Researcher: Which surface of the target, the Escherichia coli heat shock protein HslJ, does this nanobody cover?

Target: MKKVAAFVALSLLMAGCVSNDKIAVTPEQLQHHRFVLESVNGKPVTSDKNPPEISFGEKMMISGSMCNRFSGEGKLSNGELTAKGLAMTRMMCANPQLNELDNTISEMLKEGAQVDLTANQLTLATAKQTLTYKLADLMN

Starting nanobody: QLQLVESGGGLVQAGGSLRLSCTASGSAYKMGWFRQGPGKEREFVAVITVSEGTTYYVDSVKGRFTISRDNAKNTLYLQMNSLKSEDTAVYYCAAALPGQLYFDYWGKGTRVTVSS

Predicted starting complex, target first:
């Protein structure tokens, strides 16, 4: 009788649409690409010579760097990327923000990060942290 | 080869102050302090750029520690105030030259013990 009933029906449709929003990024969309870190929580990353990066290979093998190079087996399930026990080198960077990012990526992937991929942007997000990467060619 | 020699470590009561020094045999781009506590990995404490004097601190020491440099003496300092037992560690001076991604030059360290 009133517009209230229409809002309830619309709410049910939105719930259905939200469920379909969970169709997640696939391994094939990530593999064989290199992504370069642009920002952390919206703040630009200042790295001029060896920008932080992440790449995905066969069987979702993860490789990349912040301060240190890291690698490990990733698992992508329902739009969530995990990697427990990333192997990481142990250098001390002259750029202290990069040292902090080693812990950030390790903790995010241990906890599980939500993955979003557009045409040229990869986002890894948890409740505490958001990393935004730009797609880069392997032959830059 | 750049050489770094720390001094000024010792035993101090909690709440006290201590000043560490590090004399460098040559010029660097960045200099910093790291520390390694009992049973812990080495951790970053503070860094300063030699030319600009720009500083960065780990959160646990902000407001208590001050990194500084005396250009005439080619000496790096760490003023440590309001010391806590958690600050007990071997403190290392480190340096990086222009274009280096890592701190490649390290002193032998100086021990700081904070007693309750």
């Amino acid at each position: 009788m009133k517009k209230v009933a229409a809002f309830v029906a619309l709410s049910l449709l939105m719930a259905g649409c939200v469920s379909n929003d969970k169709i997640a990024v696939t391994p094939e969309q990530l593999q064989h690409h290199r992504f370069v870190l642009e920002s952390v929580n919206g703040k630009p990353v200042t790295s001029d010579k060896n920008p932080p990066e992440i790449s995905f290979g066969e069987k979702m093998m993860i490789s990349g760097s912040m301060c240190n190079r890291f690698s490990g087996e990733g698992k992508l399930s329902n739009g969530e990327l995990t990697a427990k026990g990333l192997a990481m080198t142990r250098m001390m960077c002259a750029n202290p923000q990069l040292n902090e990012l080693d812990n950030t990526i390790s903790e995010m992937l241990k906890e599980g990060a939500q993955v979003d991929l557009t045409a040229n942007q990869l986002t890894l997000a948890t409740a505490k942290q958001t990393l935004t990467y730009k797609l880069a060619d392997l032959m830059n | 080869q750049l050489q770094l020699v720390e001094s000024g470590g010792g035993l101090v009561q909690a709440g006290g102050s201590l000043r560490l020094s590090c004399t460098a045999s040559g010029s660097a781009y960045k200099m910093g302090w790291f520390r390694q506590g009992p049973g812990k990995e080495r951790e970053f404490v503070a860094v300063i750029t030699v030319s600009e004097g720009t500083t960065y601190y780990v959160d646990s020491v902000k407001g208590r520690f001050t990194i500084s440099r005396d250009n005439a003496k080619n000496t790096l300092y760490l003023q440590m105030n309001s010391l806590k037992s958690e600050d007990t560690a071997v403190y290392y001076c480190a340096a990086a030259l222009p274009g280096q991604l890592y701190f490649d030059y390290w002193g032998k360290g100086t021990r700081v013990t904070v007693s309750s």

Modeller: Mainly the loop from Arg90 to Asn95 and the helix beginning at Pro96. Every structure and outcome here is computed, not measured. Numbering runs sequentially along each chain, without an antibody scheme.

The binder's third variable loop, CDR3, pairs its backbone with the target loop. Binder Phe34, Arg42 and Trp106 gather around target Met92, binder Phe44, Val47 and Tyr56 cover target Pro96, and binder Glu41 forms a salt bridge with target Arg90.

Researcher: Each trial mutates the best binder so far, the parent. Is F103K predicted to be the better binder?

Modeller: No, predicted worse. Phe103, in CDR3, shares a backbone hydrogen bond with target Met92 and rests against Cys93 and Ala94. The lysine variant cannot be placed reliably, but a charge probably suits this nonpolar patch poorly.

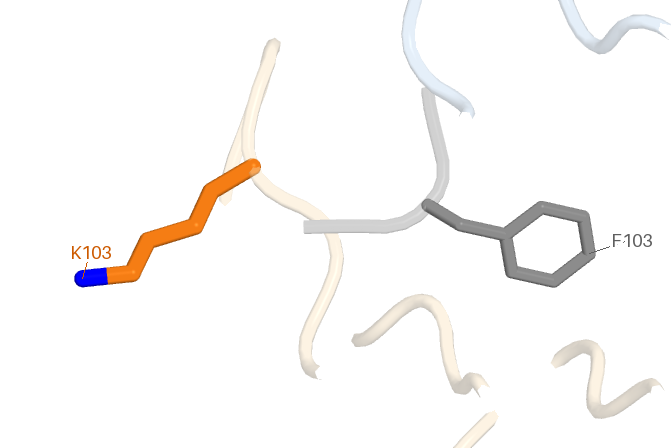
F103K with the old binder laid onto the new pose, the old side chain gray and the new orange; target residues, blue elsewhere, are too distant to draw. Each close-up shows one of several predicted models, with close polar atoms joined by dashes; the text follows the consensus of the predictions, so the two can differ.

Researcher: With Y102F, would the binder hold the target more firmly?

Modeller: No, less firmly, by prediction. Binder Tyr102 lies against target Cys67, Met91, Met92 and Cys93. Phenylalanine keeps the ring without the hydroxyl, but its pose is uncertain, and the old contacts don't explain why the hydroxyl would matter.

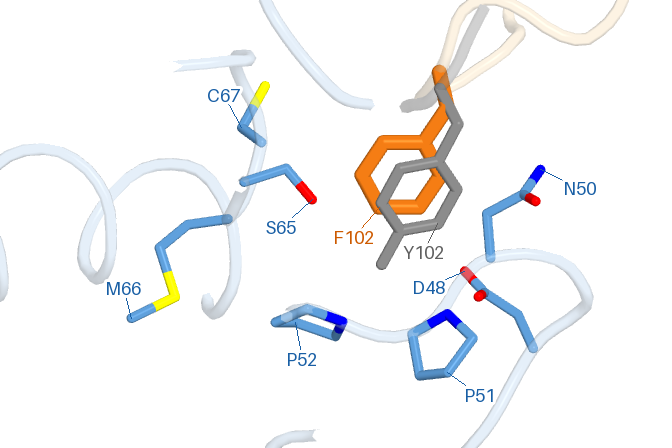
Y102F with the old binder laid onto the new pose, near target Asp48, Asn50, Met66 and Cys67.

Researcher: Does Y102I help or hurt?

Modeller: It is predicted to hurt. No dependable pose emerges, though a short, branched isoleucine plausibly cannot span the sulfur-rich surface that the flat tyrosine covers.

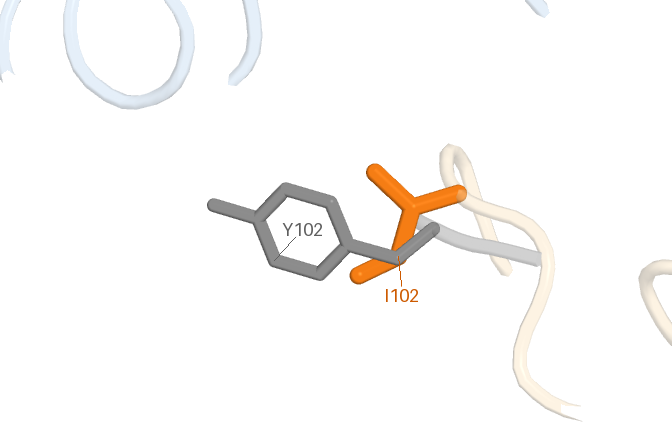
Y102I with the old binder laid onto the new pose and no target residue near enough to draw.

Researcher: Does Y56H bind more tightly or more loosely than the parent?

Modeller: Neither; it is expected to bind about as well, and the parent stays. Tyr56, just past CDR2, touches target Pro96 and Gln97 and hydrogen-bonds to Glu100. Histidine's contacts are uncertain, but the tie suggests tyrosine is replaceable.

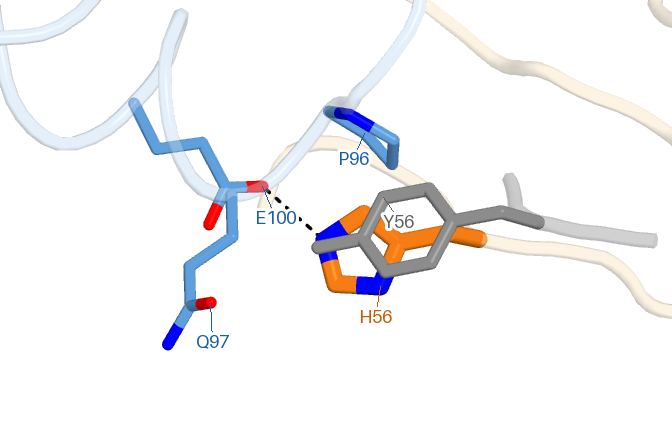
Y56H beside target Pro96, Gln97 and Glu100.

Researcher: Does K30R hold on more tightly?

Modeller: Seemingly not; its modelled grip stays similar, so lysine remains. Lys30, in CDR1, leans on target Ala94 and hydrogen-bonds to its backbone. Arginine could donate a similar bond, though its placement is too doubtful to tell.

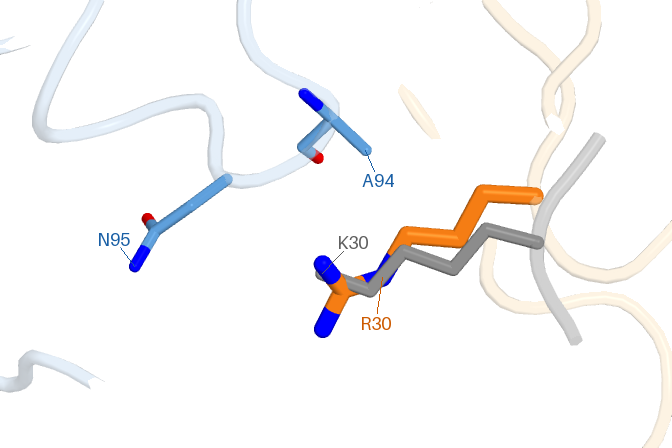
K30R beside target Ala94 and Asn95.

Researcher: Is Y56S+F103M predicted to be the better binder?

Modeller: Yes, predicted slightly better, and it becomes the parent. Ser56 only grazes target Pro96, giving up Gln97 and Glu100. Met103 keeps the backbone bond to target Met92 and the contact with Ala94, but leaves Cys93, which binder Leu101 now touches. Binder Tyr102 loses target Met92. Flexible, nonpolar methionine may let CDR3 settle differently, but neither mutation can be credited alone.

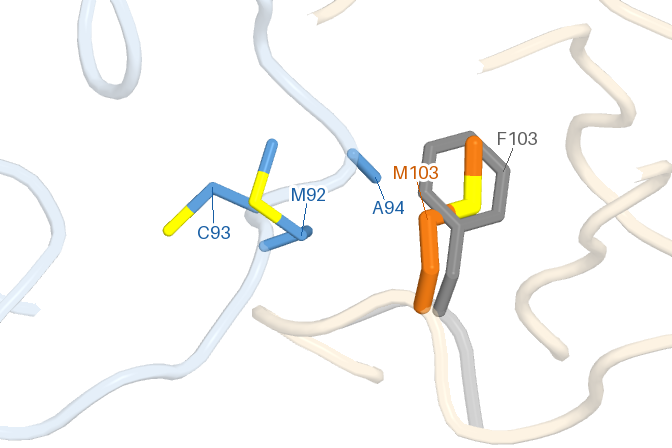
F103M beside target Met92, Cys93 and Ala94.

Researcher: Would S56Y+Y102F give a firmer hold?

Modeller: No, the computed hold is about as firm as before, and neither is kept. Tyr56 covers target Pro96 more fully than serine, while Phe102 retains target Cys67, Met91 and Cys93 and adds Met92. Binder Phe44 gains target Glu100, and binder Leu101 loses target Cys93. Gains and losses may cancel.

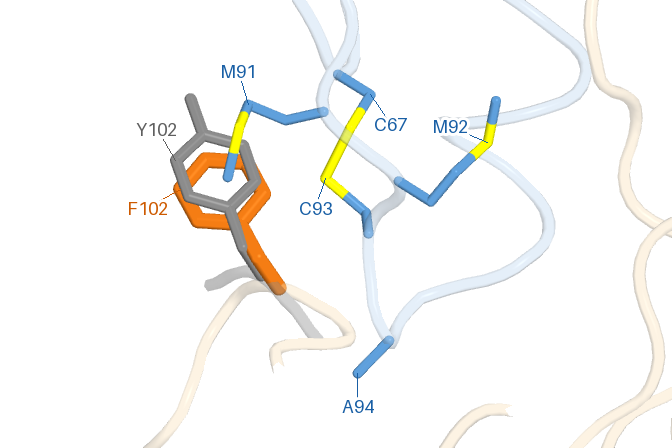
Y102F beside target Cys67 and Met91 through Ala94.

Researcher: Does K30Y+M103F help or hurt?

Modeller: It hurts badly in the prediction. The parent's residues both touch target Ala94 and hydrogen-bond to the loop's backbone, whereas the variant has no trustworthy pose. Since the starting design accommodates Phe103, crowding by Tyr30 is a reasonable suspicion, though this trial doesn't isolate it.

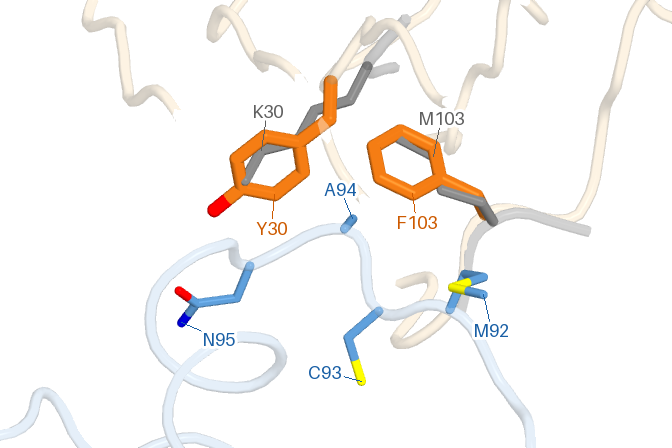
K30Y+M103F beside target Met92 through Asn95.

Researcher: Does S56V+L101F bind more tightly or more loosely?

Modeller: Slightly more tightly, as modelled, making it the new parent. Val56 sits against target Pro96, which serine only brushed. Phe101, in CDR3, keeps leucine's backbone bond to target Ala94 and its contact with Cys93, and also reaches Asn50 and Leu98. Both add nonpolar surface, so either could supply the gain.

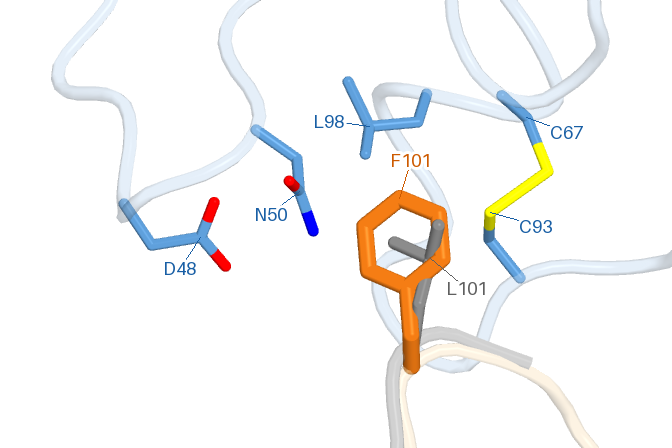
L101F among target Asp48, Asn50, Cys67, Cys93 and Leu98.

Researcher: Does F101N+Y102L hold on more tightly?

Modeller: Seemingly not; its predicted grip loosens greatly. The parent's rings together cover target Asn50, Cys67, Met91, Cys93 and Leu98. Where the variant sits is unclear, but a small amide and a leucine probably cannot replace that broad coverage.

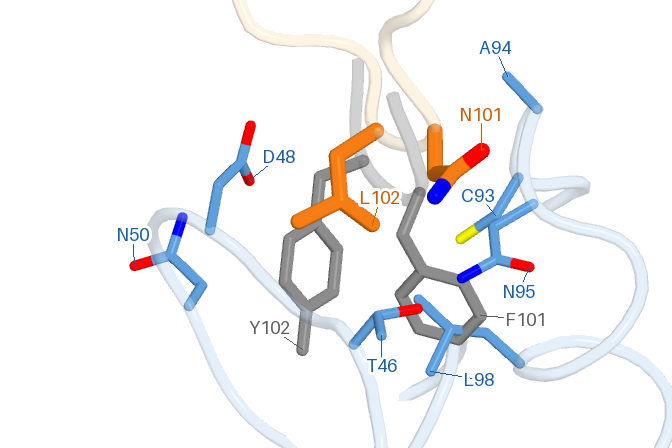
F101N+Y102L with the old binder laid onto the new pose, near target Asn50, Cys93, Ala94 and Leu98.

Researcher: Is K30S predicted to be the better binder?

Modeller: Yes, predicted better, and it is carried forward. Serine still hydrogen-bonds to the backbone of target Ala94, and binder Tyr29 takes over the packing there. Binder Glu41 now rests against target Arg90, binder Phe44 shifts from target Pro96 to Asn99, and binder Tyr102 loses target Cys67. A shorter donor may let the surfaces seat more comfortably.

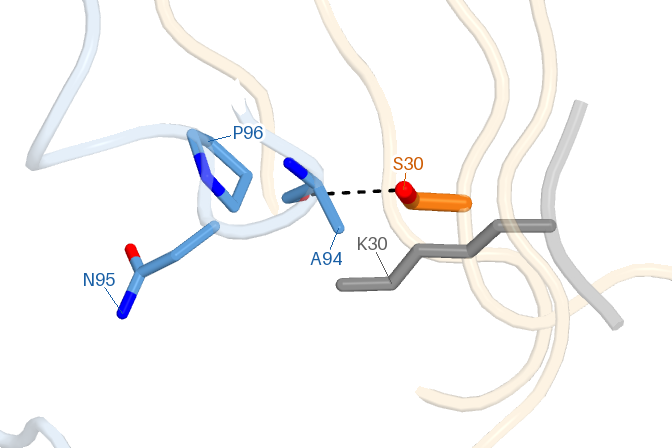
K30S beside target Ala94, Asn95 and Pro96.

Researcher: With Y102D, would the hold be firmer?

Modeller: No, it is computed to be far weaker. Binder Tyr102 covers target Met91 and Cys93, and the aspartate variant finds no convincing pose. Burying a small, charged group there would likely cost its hydration and return little packing.

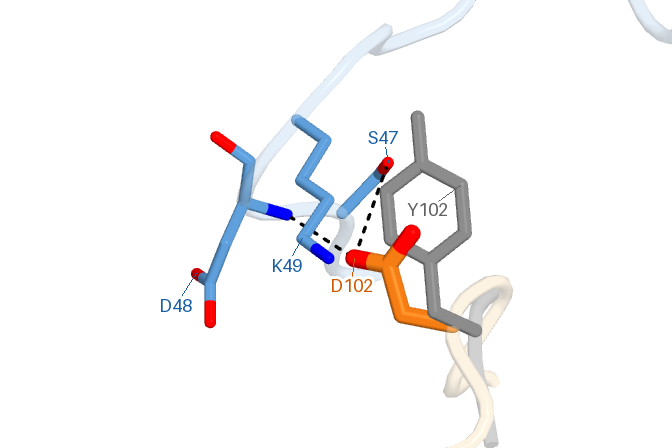
Y102D with the old binder laid onto the new pose, near target Ser47, Asp48 and Lys49.

Researcher: Does F101Q+Y102L help or hurt?

Modeller: It is predicted to hurt greatly. Gln101 keeps the backbone bond to target Ala94 but loses phenylalanine's contacts with Lys49, Asn50, Cys93 and Leu98. Leu102 still touches target Met91 and Cys93, while binder Met103 loses Cys93. Backbone pairing seems insufficient without the surrounding packing, though the mutations' effects can't be separated.

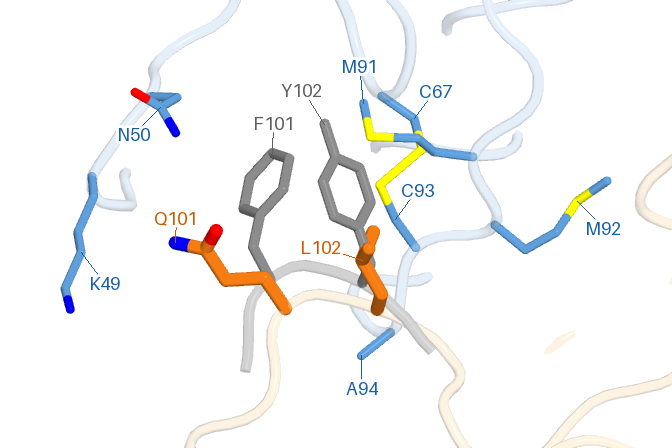
F101Q+Y102L beside target Lys49, Asn50, Cys67 and Met91 through Ala94.

Researcher: Is S30R+V56Y tighter or looser than the parent?

Modeller: Neither; predicted binding is similar, and the parent stays. Arg30 keeps the bond to target Ala94, and Tyr56 touches target Pro96 but loses valine's contact with Glu100. The neighbouring shifts that accompanied K30S reverse, and binder Tyr102 also regains target Met92. A long donor at position 30 thus seems workable in this pairing.

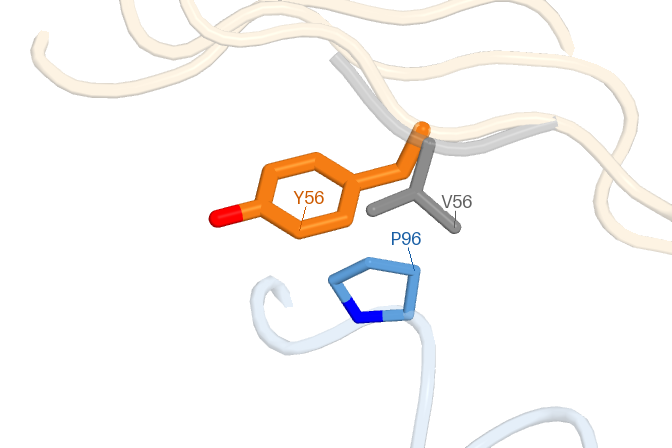
V56Y with the old binder laid onto the new pose, beside target Pro96.

Researcher: Does V56Y+Y102D hold on more tightly?

Modeller: Seemingly not; its modelled grip is far looser. Without a reliable pose, the parent's contacts with target Pro96, Glu100, Met91 and Cys93 can't be traced. Aspartate is the likelier cause, since Y102D alone is also far worse on this parent.

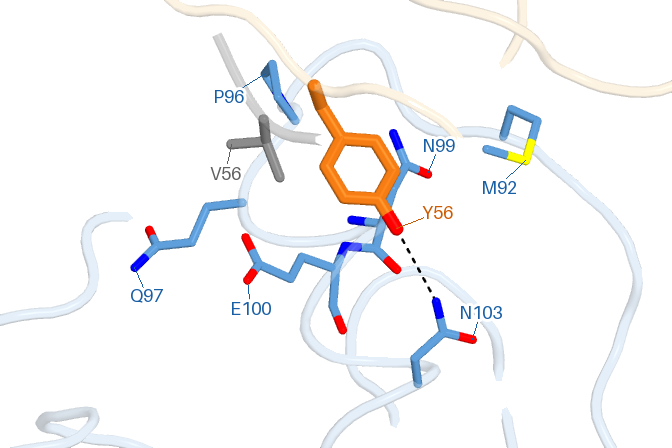
V56Y near target Pro96, Gln97, Asn99 and Glu100.

Researcher: Is V47I+M103W predicted to be the better binder?

Modeller: No, predicted far worse. Val47, at the approach to CDR2, meets target Pro96, while Met103 now fits against target Met92, Cys93 and Ala94. The variant's arrangement is unresolved. Both replacements are larger, so crowding is plausible.

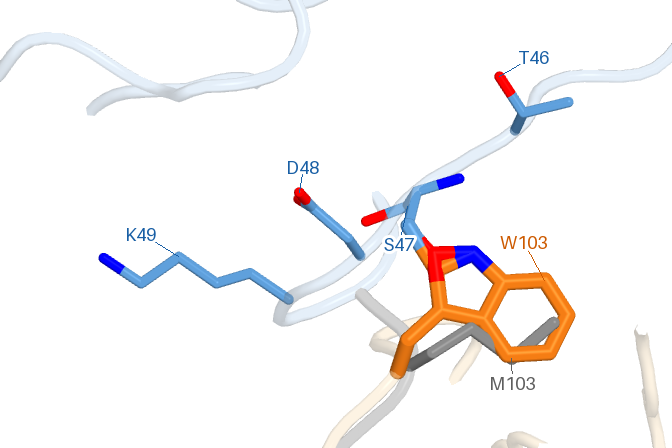
M103W with the old binder laid onto the new pose, near target Thr46 through Lys49.

Researcher: Would V47I alone hold the target more firmly?

Modeller: No, less firmly, by prediction. Isoleucine keeps target Pro96 and adds Asn99, so lost contact doesn't explain it; the extra carbon may strain a snug fit. The milder decline suggests that Trp103 adds its own penalty in the pair.

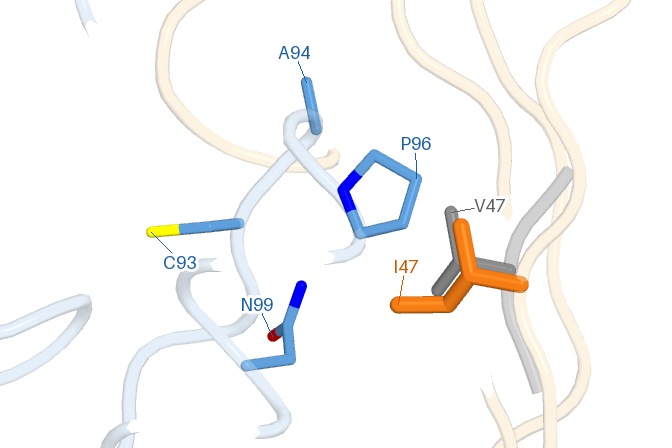
V47I beside target Cys93, Ala94, Pro96 and Asn99.

Researcher: On this parent, does Y102F help or hurt?

Modeller: It hurts predicted binding. Phe102 keeps target Met91 and Cys93 and adds Cys67, while binder Phe101 gains target Asp48. These contacts don't account for the preference for tyrosine.

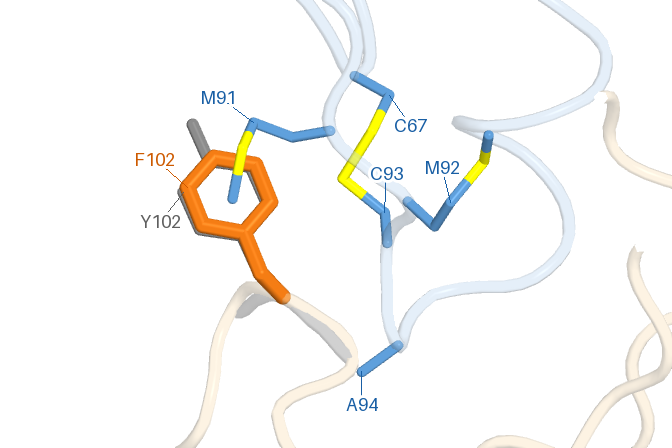
Y102F beside target Cys67 and Met91 through Ala94.

Researcher: And does Y102I bind more tightly or more loosely here?

Modeller: More loosely, as computed. Isoleucine keeps target Met91 but loses Cys93, consistent with its shorter reach. Binder Val56 also loses target Glu100, and binder Asp59 moves away from the like charge of target Glu107, apparently too little relief to compensate.

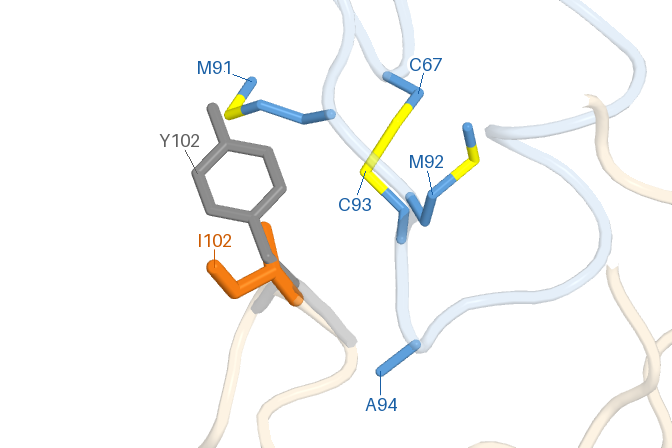
Y102I beside target Cys67 and Met91 through Ala94.

Researcher: Which design is best overall?

Modeller: The one carrying K30S+Y56V+L101F+F103M. It is predicted to bind far better than the start, with moderate confidence in the modelled interface.

Final nanobody: QLQLVESGGGLVQAGGSLRLSCTASGSAYSMGWFRQGPGKEREFVAVITVSEGTTVYVDSVKGRFTISRDNAKNTLYLQMNSLKSEDTAVYYCAAALPGQFYMDYWGKGTRVTVSS

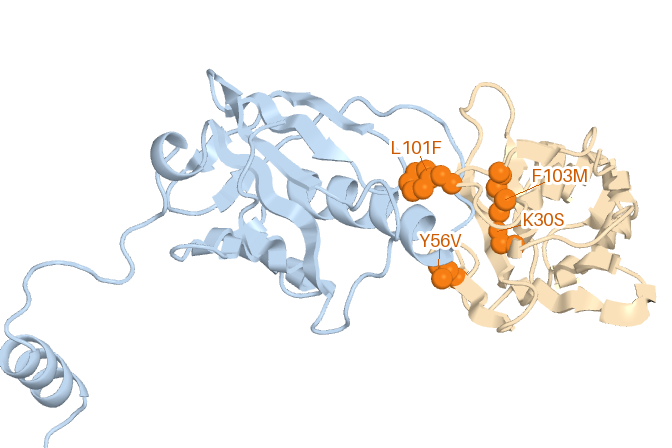
The whole final complex, with the target pale blue, the binder pale orange and the side chains that differ from the start as orange spheres.

Researcher: What does this target want from a binder?

Modeller: The predictions favor a CDR3 whose backbone pairs with target Met92 and Ala94, surrounded by broad, largely nonpolar side chains. That means phenylalanine at binder position 101, reaching target Asn50 and Leu98; tyrosine at 102, over Met91 and Cys93; and methionine at 103, where phenylalanine also serves in the starting design.

They also favor a hydrogen-bond donor at binder position 30, with serine ahead of lysine, and valine at 47 against target Pro96. Position 56 tolerates varied side chains. Binder Phe34, Arg42 and Trp106 still surround target Met92, and binder Glu41 and Lys62 form salt bridges with target Arg90 and Glu100, though no trial tests these.

The predictions disfavor lysine at 103, isoleucine at 47 and every lone replacement tried for Tyr102, especially aspartate. On evidence from paired mutations, they also discourage polar amides at 101, tryptophan at 103 and tyrosine at 30.